Side-chain replacements in a nanobody designed against Tlet_1264

The target is the UPF0145 protein Tlet_1264 from Pseudothermotoga lettingae.

Target sequence: MVLATTEQIAGYEIIETLGIVLGNTVHSKHLGKDIAAAFKTLAGGEIRSYTELLTEARNIAIQRMIAEAEKLGADAIVGIKFGSSSVMQSAAEVLAYGTAVKIKKI

Starting nanobody, numbered sequentially rather than by an antibody scheme: EVQLVESGGGLVQPGRSLTLSCAASGFTSRYDTMGWYRQAPGKQRELVALIVDTDTYYADSVKGRFTISRDNAKNSIYLQMNSLRPEDTALYYCAKKSVDFEGDRIILYEYWGQGTQVTVSS

Modelled complex:
Amino acid sequence: MVLATTEQIAGYEIIETLGIVLGNTVHSKHLGKDIAAAFKTLAGGEIRSYTELLTEARNIAIQRMIAEAEKLGADAIVGIKFGSSSVMQSAAEVLAYGTAVKIKKI
Amino acid sequence: EVQLVESGGGLVQPGRSLTLSCAASGFTSRYDTMGWYRQAPGKQRELVALIVDTDTYYADSVKGRFTISRDNAKNSIYLQMNSLRPEDTALYYCAKKSVDFEGDRIILYEYWGQGTQVTVSS
Repeated sequence: MVLATTEQIAGYEIIETLGIVLGNTVHSKHLGKDIAAAFKTLAGGEIRSYTELLTEARNIAIQRMIAEAEKLGADAIVGIKFGSSSVMQSAAEVLAYGTAVKIKKI
Repeated sequence: EVQLVESGGGLVQPGRSLTLSCAASGFTSRYDTMGWYRQAPGKQRELVALIVDTDTYYADSVKGRFTISRDNAKNSIYLQMNSLRPEDTALYYCAKKSVDFEGDRIILYEYWGQGTQVTVSS
């Protein structure tokens, strides 16, 4: 499966639009605990810990989006966007979404 | 290097059960998309079941009869197949889809097993 943030894929023609696919994650109790711990330790080391957690959350969201595209029989996901929003004071939703399509090599 | 090895296929009578296993060698994350696909002779490969973390999905043709599960300690997924029908006859493949998050690139890797044959006949 091909992943792109662009609306087109070089060397391929979109032949069918299958729909919007979305994956999200909320790192529940663990993400909330790690954010709270960072408030107590505003040192640079804890910033790297947050980077690792947010990277993991983003990868889970991407993998869930891919799984939704697999259910549709997609060849590619185009127009991929990433989003995040606050859920309560110390929790966040991370999401990835795009348009699942079938493609044909030109 | 990731390798996937399926086992548990065989010849069974209609209405019976089988359990398929897929063992992954190399590192796997419980957040990797893993699943079972099947291909009957002369047909396209079709999705049977997926698992991502604890979320599961089933094709309509197997819903209620098949169950996918994961054992992270053994780097394995399973497909419990109950109430087998002749239409379930196929070569069953395990698949793993991983996203590389190291560095500045997002790369999707797709891994497939060799397949295990399931034959349901009288």

All structures here are computed rather than measured, so every effect on binding should be read as a prediction.

The first variant combines Tyr31Phe in the nanobody's CDR1 with Lys97Arg and Ile106Phe in CDR3. Its parent, the starting design, has no reliable placement on the target, so the original residues have no assignable contacts. Predicted affinity decreases. The variant is also poorly placed, and the effects of a lost hydroxyl, a larger cation and an added ring cannot be separated.

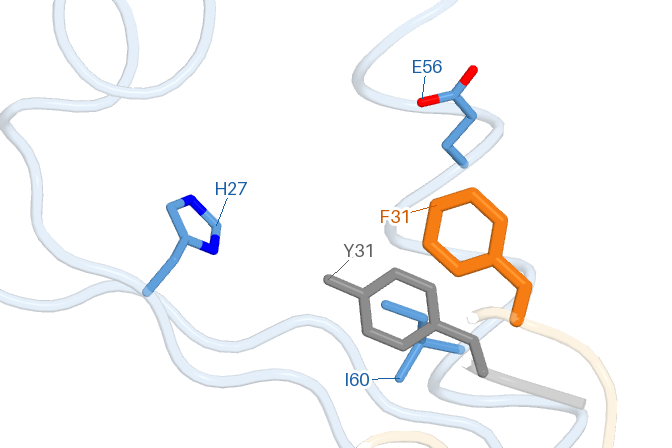
Tyr31Phe, with the old side chain in gray, the new one in orange, and target residues His27, Glu56 and Ile60 in blue. In every panel, a dashed line is a polar contact in that particular model; the text counts only contacts that most of the models share.

Tyr31Val alone exchanges the same aromatic residue, whose partners are unknown, for a small branched one. Predicted affinity is essentially unchanged. The binding mode remains uncertain, and the starting design stays the parent.

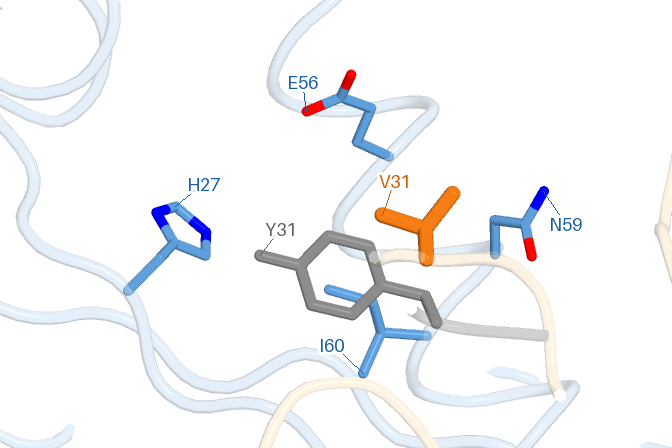
Tyr31Val, with target residues His27, Glu56, Asn59 and Ile60.

In CDR2, Asp55Leu puts a hydrocarbon side chain in place of a carboxylate with no established partner. Predicted affinity falls. The position may prefer a charged or polar group, although no dependable contacts support that inference.

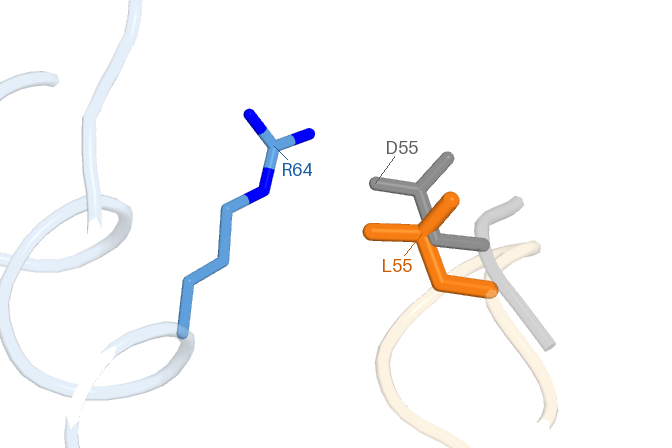
Asp55Leu, with target residue Arg64.

Thr33Gln lengthens a polar CDR1 side chain whose contacts are likewise undefined. The replacement leaves predicted affinity about where it was. A longer reach for hydrogen bonding appears insufficient to settle the nanobody on the target.

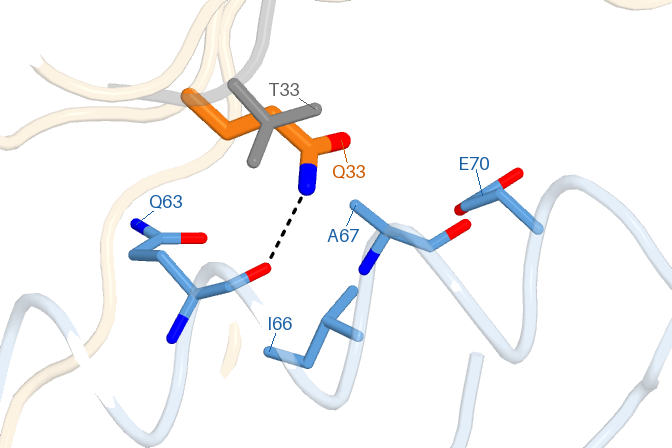
Thr33Gln, with target residues Gln63, Ile66, Ala67 and Glu70.

Asp55Glu returns to the CDR2 aspartate and extends it by one methylene. Predicted affinity holds steady, and the placement stays unresolved. Set beside the leucine result, this suggests that negative charge matters more here than exact length.

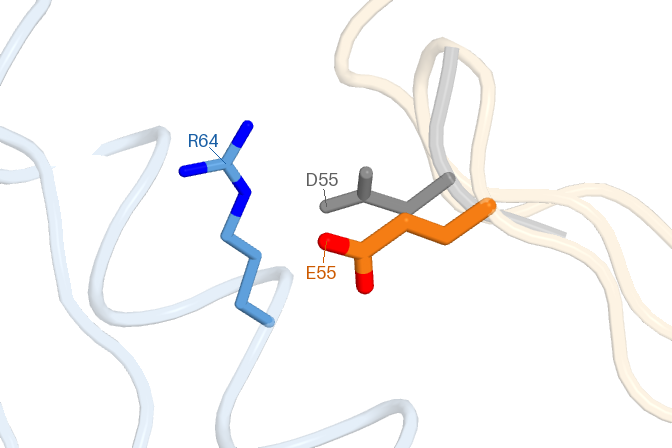
Asp55Glu, with target residue Arg64.

Tyr57Glu turns a CDR2 aromatic residue, again without known partners, into an acid. Predicted affinity decreases. Either the loss of the ring or the added charge could be responsible, but the modelled complex is too uncertain to tell.

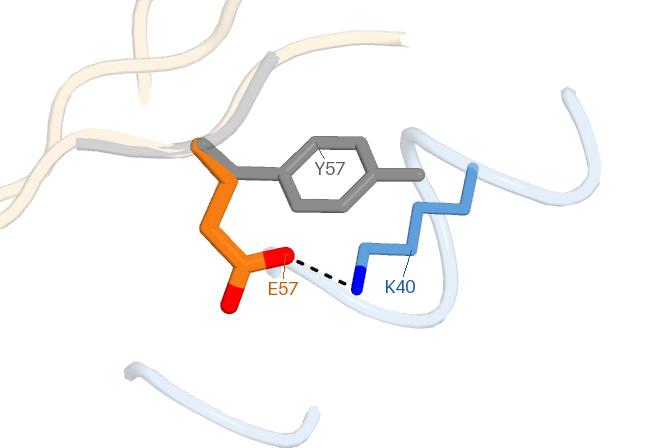
Tyr57Glu, with the parent superimposed on the variant's pose and target residue Lys40 shown.

Val99His, Ile106Leu and Glu110Val together alter CDR3 at positions with no assigned contacts, adding an imidazole, shifting a branch point and removing a charge. There is little change in predicted affinity. No clear interface emerges, and the replacements may be individually neutral or may offset one another.

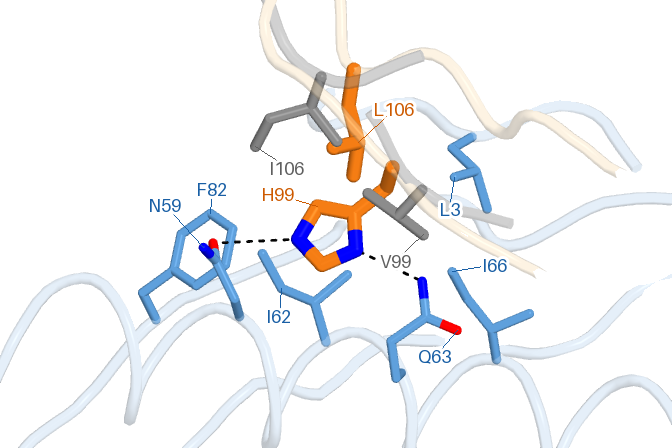
Val99His and Ile106Leu, with target residues Leu3, Asn59, Ile62, Gln63, Ile66 and Phe82.

Another variant joins Tyr31Val in CDR1 to Val99Tyr and Leu108Asn in CDR3, where the parent's contacts are equally obscure. Predicted affinity falls. Since Tyr31Val alone is about neutral, suspicion rests on the added bulk at 99 or the polarity at 108, though there is no trustworthy structure to check.

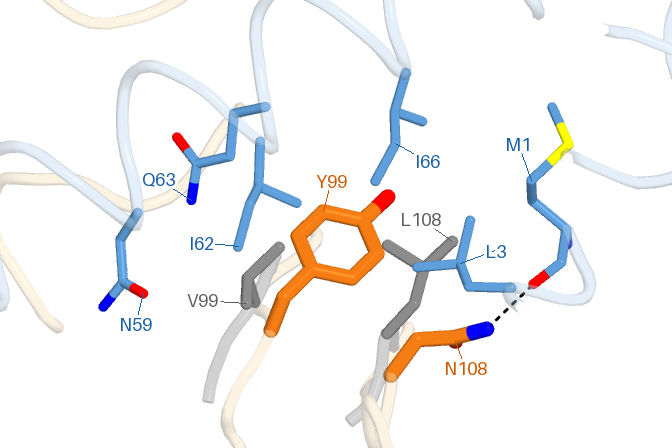
Val99Tyr and Leu108Asn, with target residues Met1, Leu3, Asn59, Ile62, Gln63 and Ile66.

Lys97Asn, Val99Gln and Ile106Met strip CDR3 of a positive charge and two branched hydrophobic side chains, none with a defined partner. The combination decreases predicted affinity. With the orientation still in doubt, contacts cannot explain the loss.

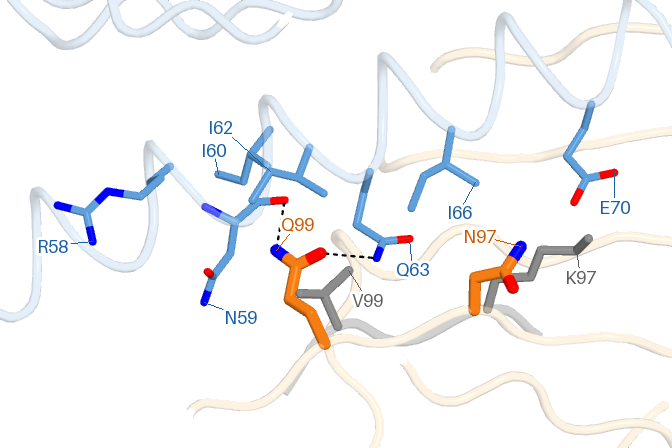
Val99Gln and Lys97Asn, with target residues including Asn59, Ile62, Gln63, Ile66 and Glu70.

Tyr57Trp in CDR2, with Val99Tyr and Glu110Lys in CDR3, enlarges two side chains and reverses a charge, all in undetermined surroundings. Predicted affinity falls, and the placement remains unreliable. Both variants containing Val99Tyr lose ground, but neither isolates it.

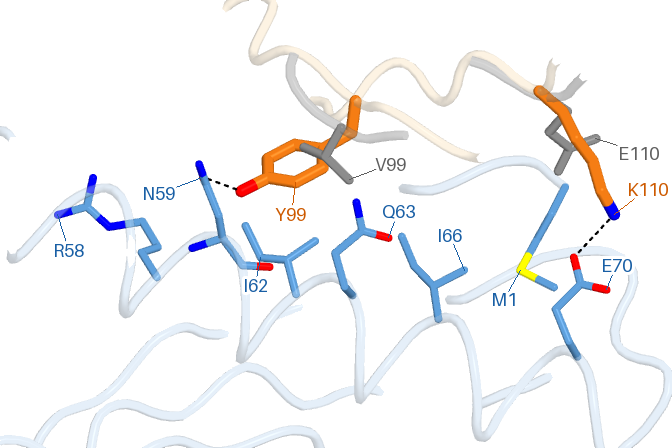
Val99Tyr and Glu110Lys, with target residues including Met1, Asn59, Ile62, Gln63 and Glu70.

Thr33Trp introduces a large indole in place of the small CDR1 threonine, which has no assignable contacts. Predicted affinity decreases. No credible binding mode appears, so excess bulk is only a plausible explanation.

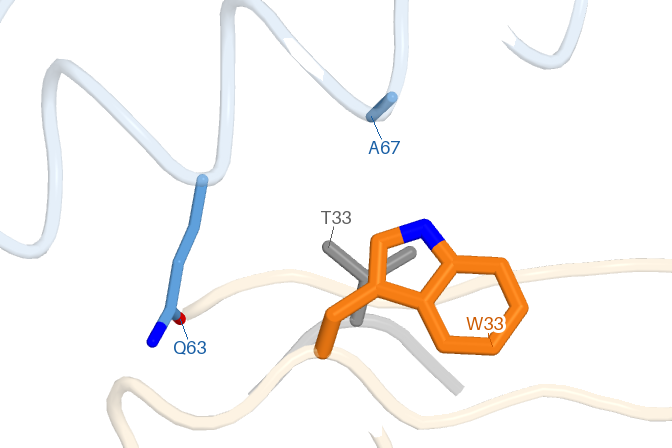
Thr33Trp, with target residues Gln63 and Ala67.

Thr33Ile keeps the branched shape of that threonine but substitutes an ethyl group for its hydroxyl. Predicted affinity rises, and this variant becomes the parent. The nanobody now adopts a defined position, with Ile33 resting against Gln63, Ile66 and Ala67 on a target helix. Residues three or four apart share a helical face, and these seem to offer a compact, largely nonpolar seat. That would suit isoleucine better than polar threonine or glutamine, or the much larger tryptophan.

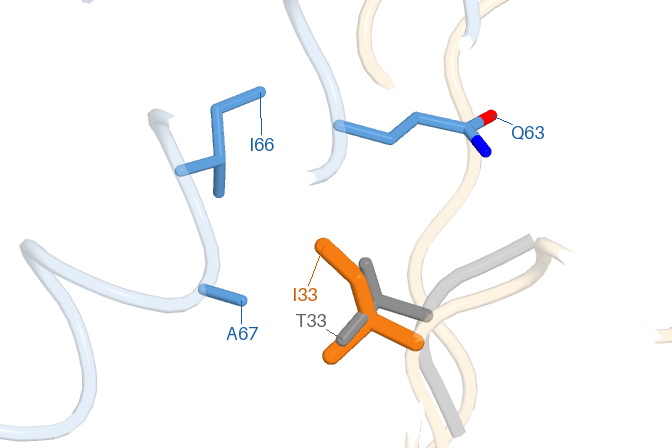
Thr33Ile, with target residues Gln63, Ile66 and Ala67.

Ile33Ser, Tyr57Gln and Val99Ser change one residue in each CDR. In the parent, Ile33 occupies its helical seat and Tyr57 lies against target Lys71, while Val99 contacts target Asn59, Ile62 and Gln63 and makes a backbone hydrogen bond to Gln63. Predicted affinity falls sharply, and the defined binding mode is lost. Removing nonpolar surface from all three loops probably undermines the packing, though the share of each replacement is unknown.

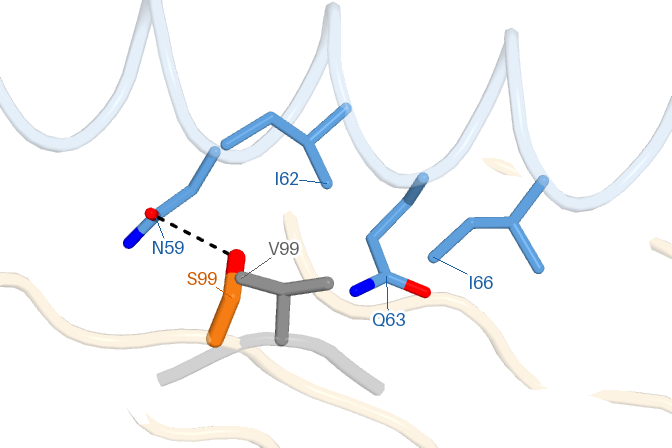
Val99Ser, with target residues Asn59, Ile62, Gln63 and Ile66.

Phe101Val shrinks a CDR3 residue that leans on Thr55, further along the target helix. Predicted affinity increases, and the replacement is carried forward with Ile33. Val101 only grazes target Thr55 and Asn59, so its contacts do not account for the gain. A smaller side chain may let the rest of the loop sit more comfortably.

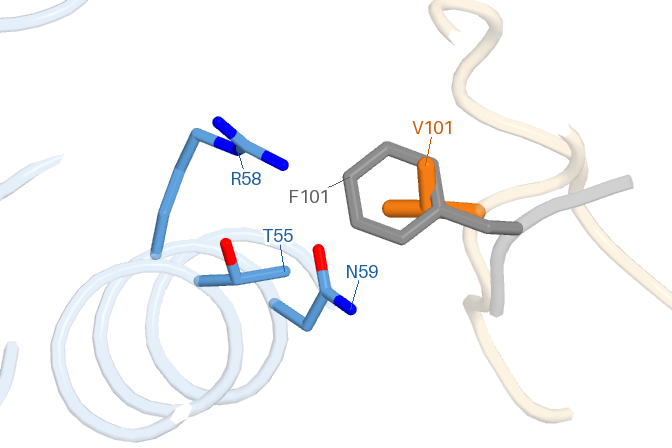
Phe101Val, with target residues Thr55, Arg58 and Asn59.

Arg30Ser in CDR1 is next combined with Lys97Arg and Val101Ile in CDR3. Arg30 has no persistent partner and Val101 makes only light contact, whereas Lys97 lies against target Glu70 and forms a salt bridge with it. A large decrease in predicted affinity follows, and the nanobody can no longer be placed reliably. Arginine retains the charge, but its broad guanidinium group may fit poorly where lysine does. All the variants that replace Lys97 fare worse than their parents, although each carries other changes too.

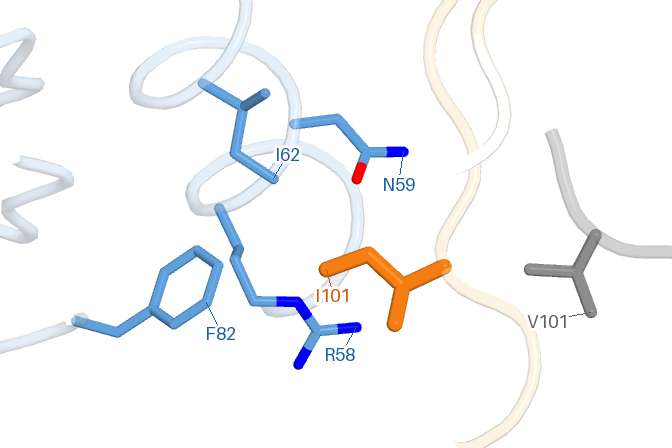
Val101Ile, with the parent superimposed on the variant's pose and target residues Arg58, Asn59, Ile62 and Phe82 shown.

Val52Leu in CDR2 accompanies Ser98Thr and Glu102Asp in CDR3. Beforehand, Val52 just brushes target Ala67, Ser98 just reaches target Gln63, and Glu102 makes no lasting contact. Predicted affinity rises, and all three replacements enter the parent. Leu52 packs against target Gln63 and Arg64, while Thr98 and Asp102 engage no more than their predecessors. Elsewhere, nanobody Lys97 gains a backbone hydrogen bond to target Gln63, and Val99 loses its packing with target Asn59. The longer reach of leucine is a plausible contributor, but an adjustment of CDR3 could matter as well.

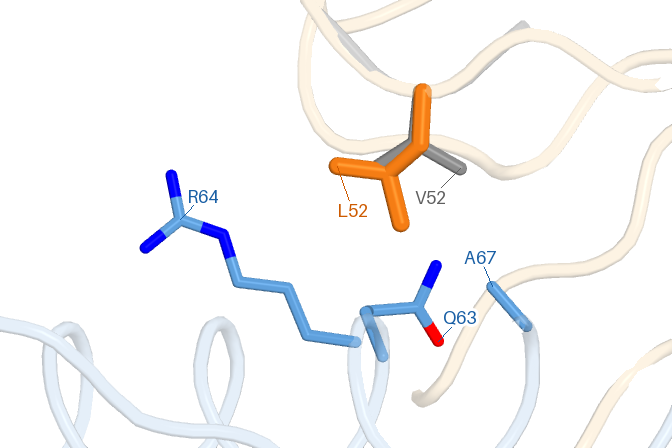
Val52Leu, with target residues Gln63, Arg64 and Ala67.

Ile33Thr restores the original CDR1 residue where isoleucine contacts target Gln63, Ile66 and Ala67. Predicted affinity decreases, so the parent keeps Ile33. Threonine forms a hydrogen bond to Gln63 but gives up the packing, and nanobody Lys97 and Val99 both lose their backbone hydrogen bonds to that glutamine. New contacts, from nanobody Leu47 to target Glu70 and Lys71 and from Leu108 to target Leu3, do not compensate. Nonpolar packing at 33 thus appears to help hold CDR3 in register with the helix.

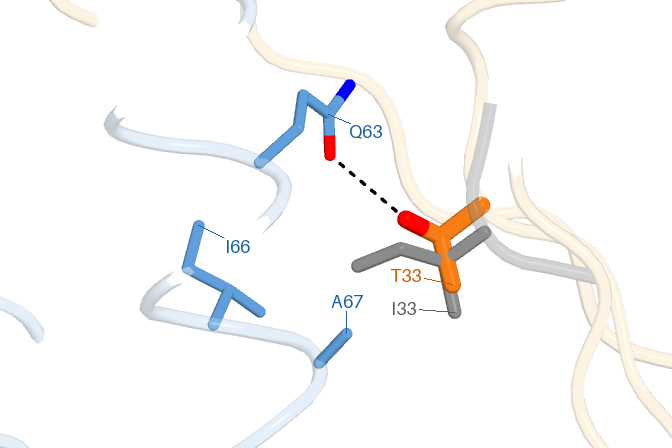
Ile33Thr, with target residues Gln63, Ile66 and Ala67.

Leu52Ile moves the branch point of the CDR2 side chain that lies against target Gln63 and Arg64. Predicted affinity stays about the same, and the parent is retained. Ile52 keeps both contacts and adds target Ala67, while nanobody Asp53 gains a salt bridge to target Arg64. These additions bring no evident benefit, perhaps because a surface ion pair recovers little more than the cost of displacing water.

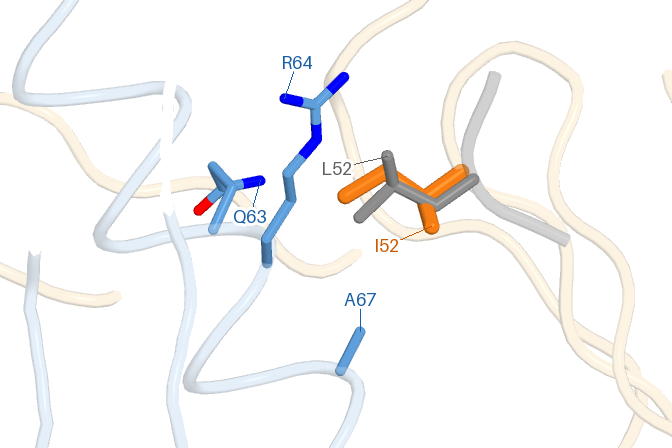
Leu52Ile, with target residues Gln63, Arg64 and Ala67.

The best design overall carries Thr33Ile, Val52Leu, Ser98Thr, Phe101Val and Glu102Asp. Predicted affinity increases greatly relative to the starting nanobody, although the interface is modelled with only moderate confidence.

Final sequence: EVQLVESGGGLVQPGRSLTLSCAASGFTSRYDIMGWYRQAPGKQRELVALILDTDTYYADSVKGRFTISRDNAKNSIYLQMNSLRPEDTALYYCAKKTVDVDGDRIILYEYWGQGTQVTVSS

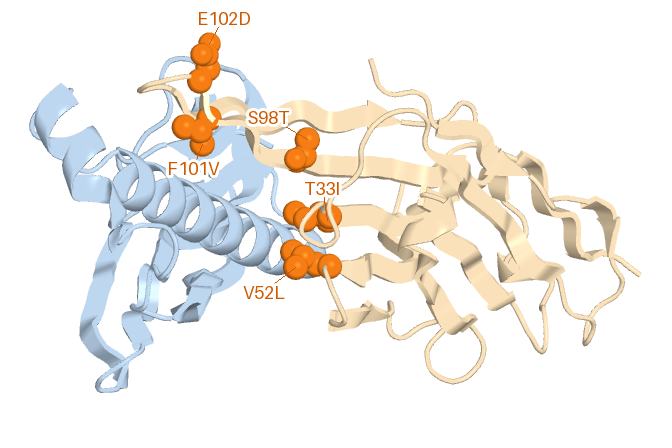
The whole final complex, with the target in pale blue, the nanobody in pale orange, and side chains that differ from the start as orange spheres.

The predictions favor a binder that covers the target's helical surface from Thr55 to Lys71 with mostly aliphatic side chains of moderate size. The clearest preference is for isoleucine at nanobody position 33, against target Gln63, Ile66 and Ala67. Leucine and isoleucine serve about equally at 52, and valine is preferred to phenylalanine at 101, beside target Thr55. Nanobody Val99 and Ile106 cover target Ile62, Leu108 meets target Met1 and Ile66, and Leu50 and Tyr57 lie against target Lys71, though these roles rest mainly on the modelled structure.

Polar contacts appear to orient this packing. Target Gln63 is central, making backbone hydrogen bonds with nanobody Tyr31, Lys97 and Val99. Target Glu70 pairs with Lys97 and forms a hydrogen bond with framework Tyr37. An acid is favored over leucine at nanobody position 55, consistent with the final salt bridge to target Lys71 despite the nearby negative charge of target Glu68. The predictions argue against a small polar or very bulky residue at 33, against glutamate in place of the ring at 57 and, more tentatively, against replacing Lys97 or making several packing residues polar at once.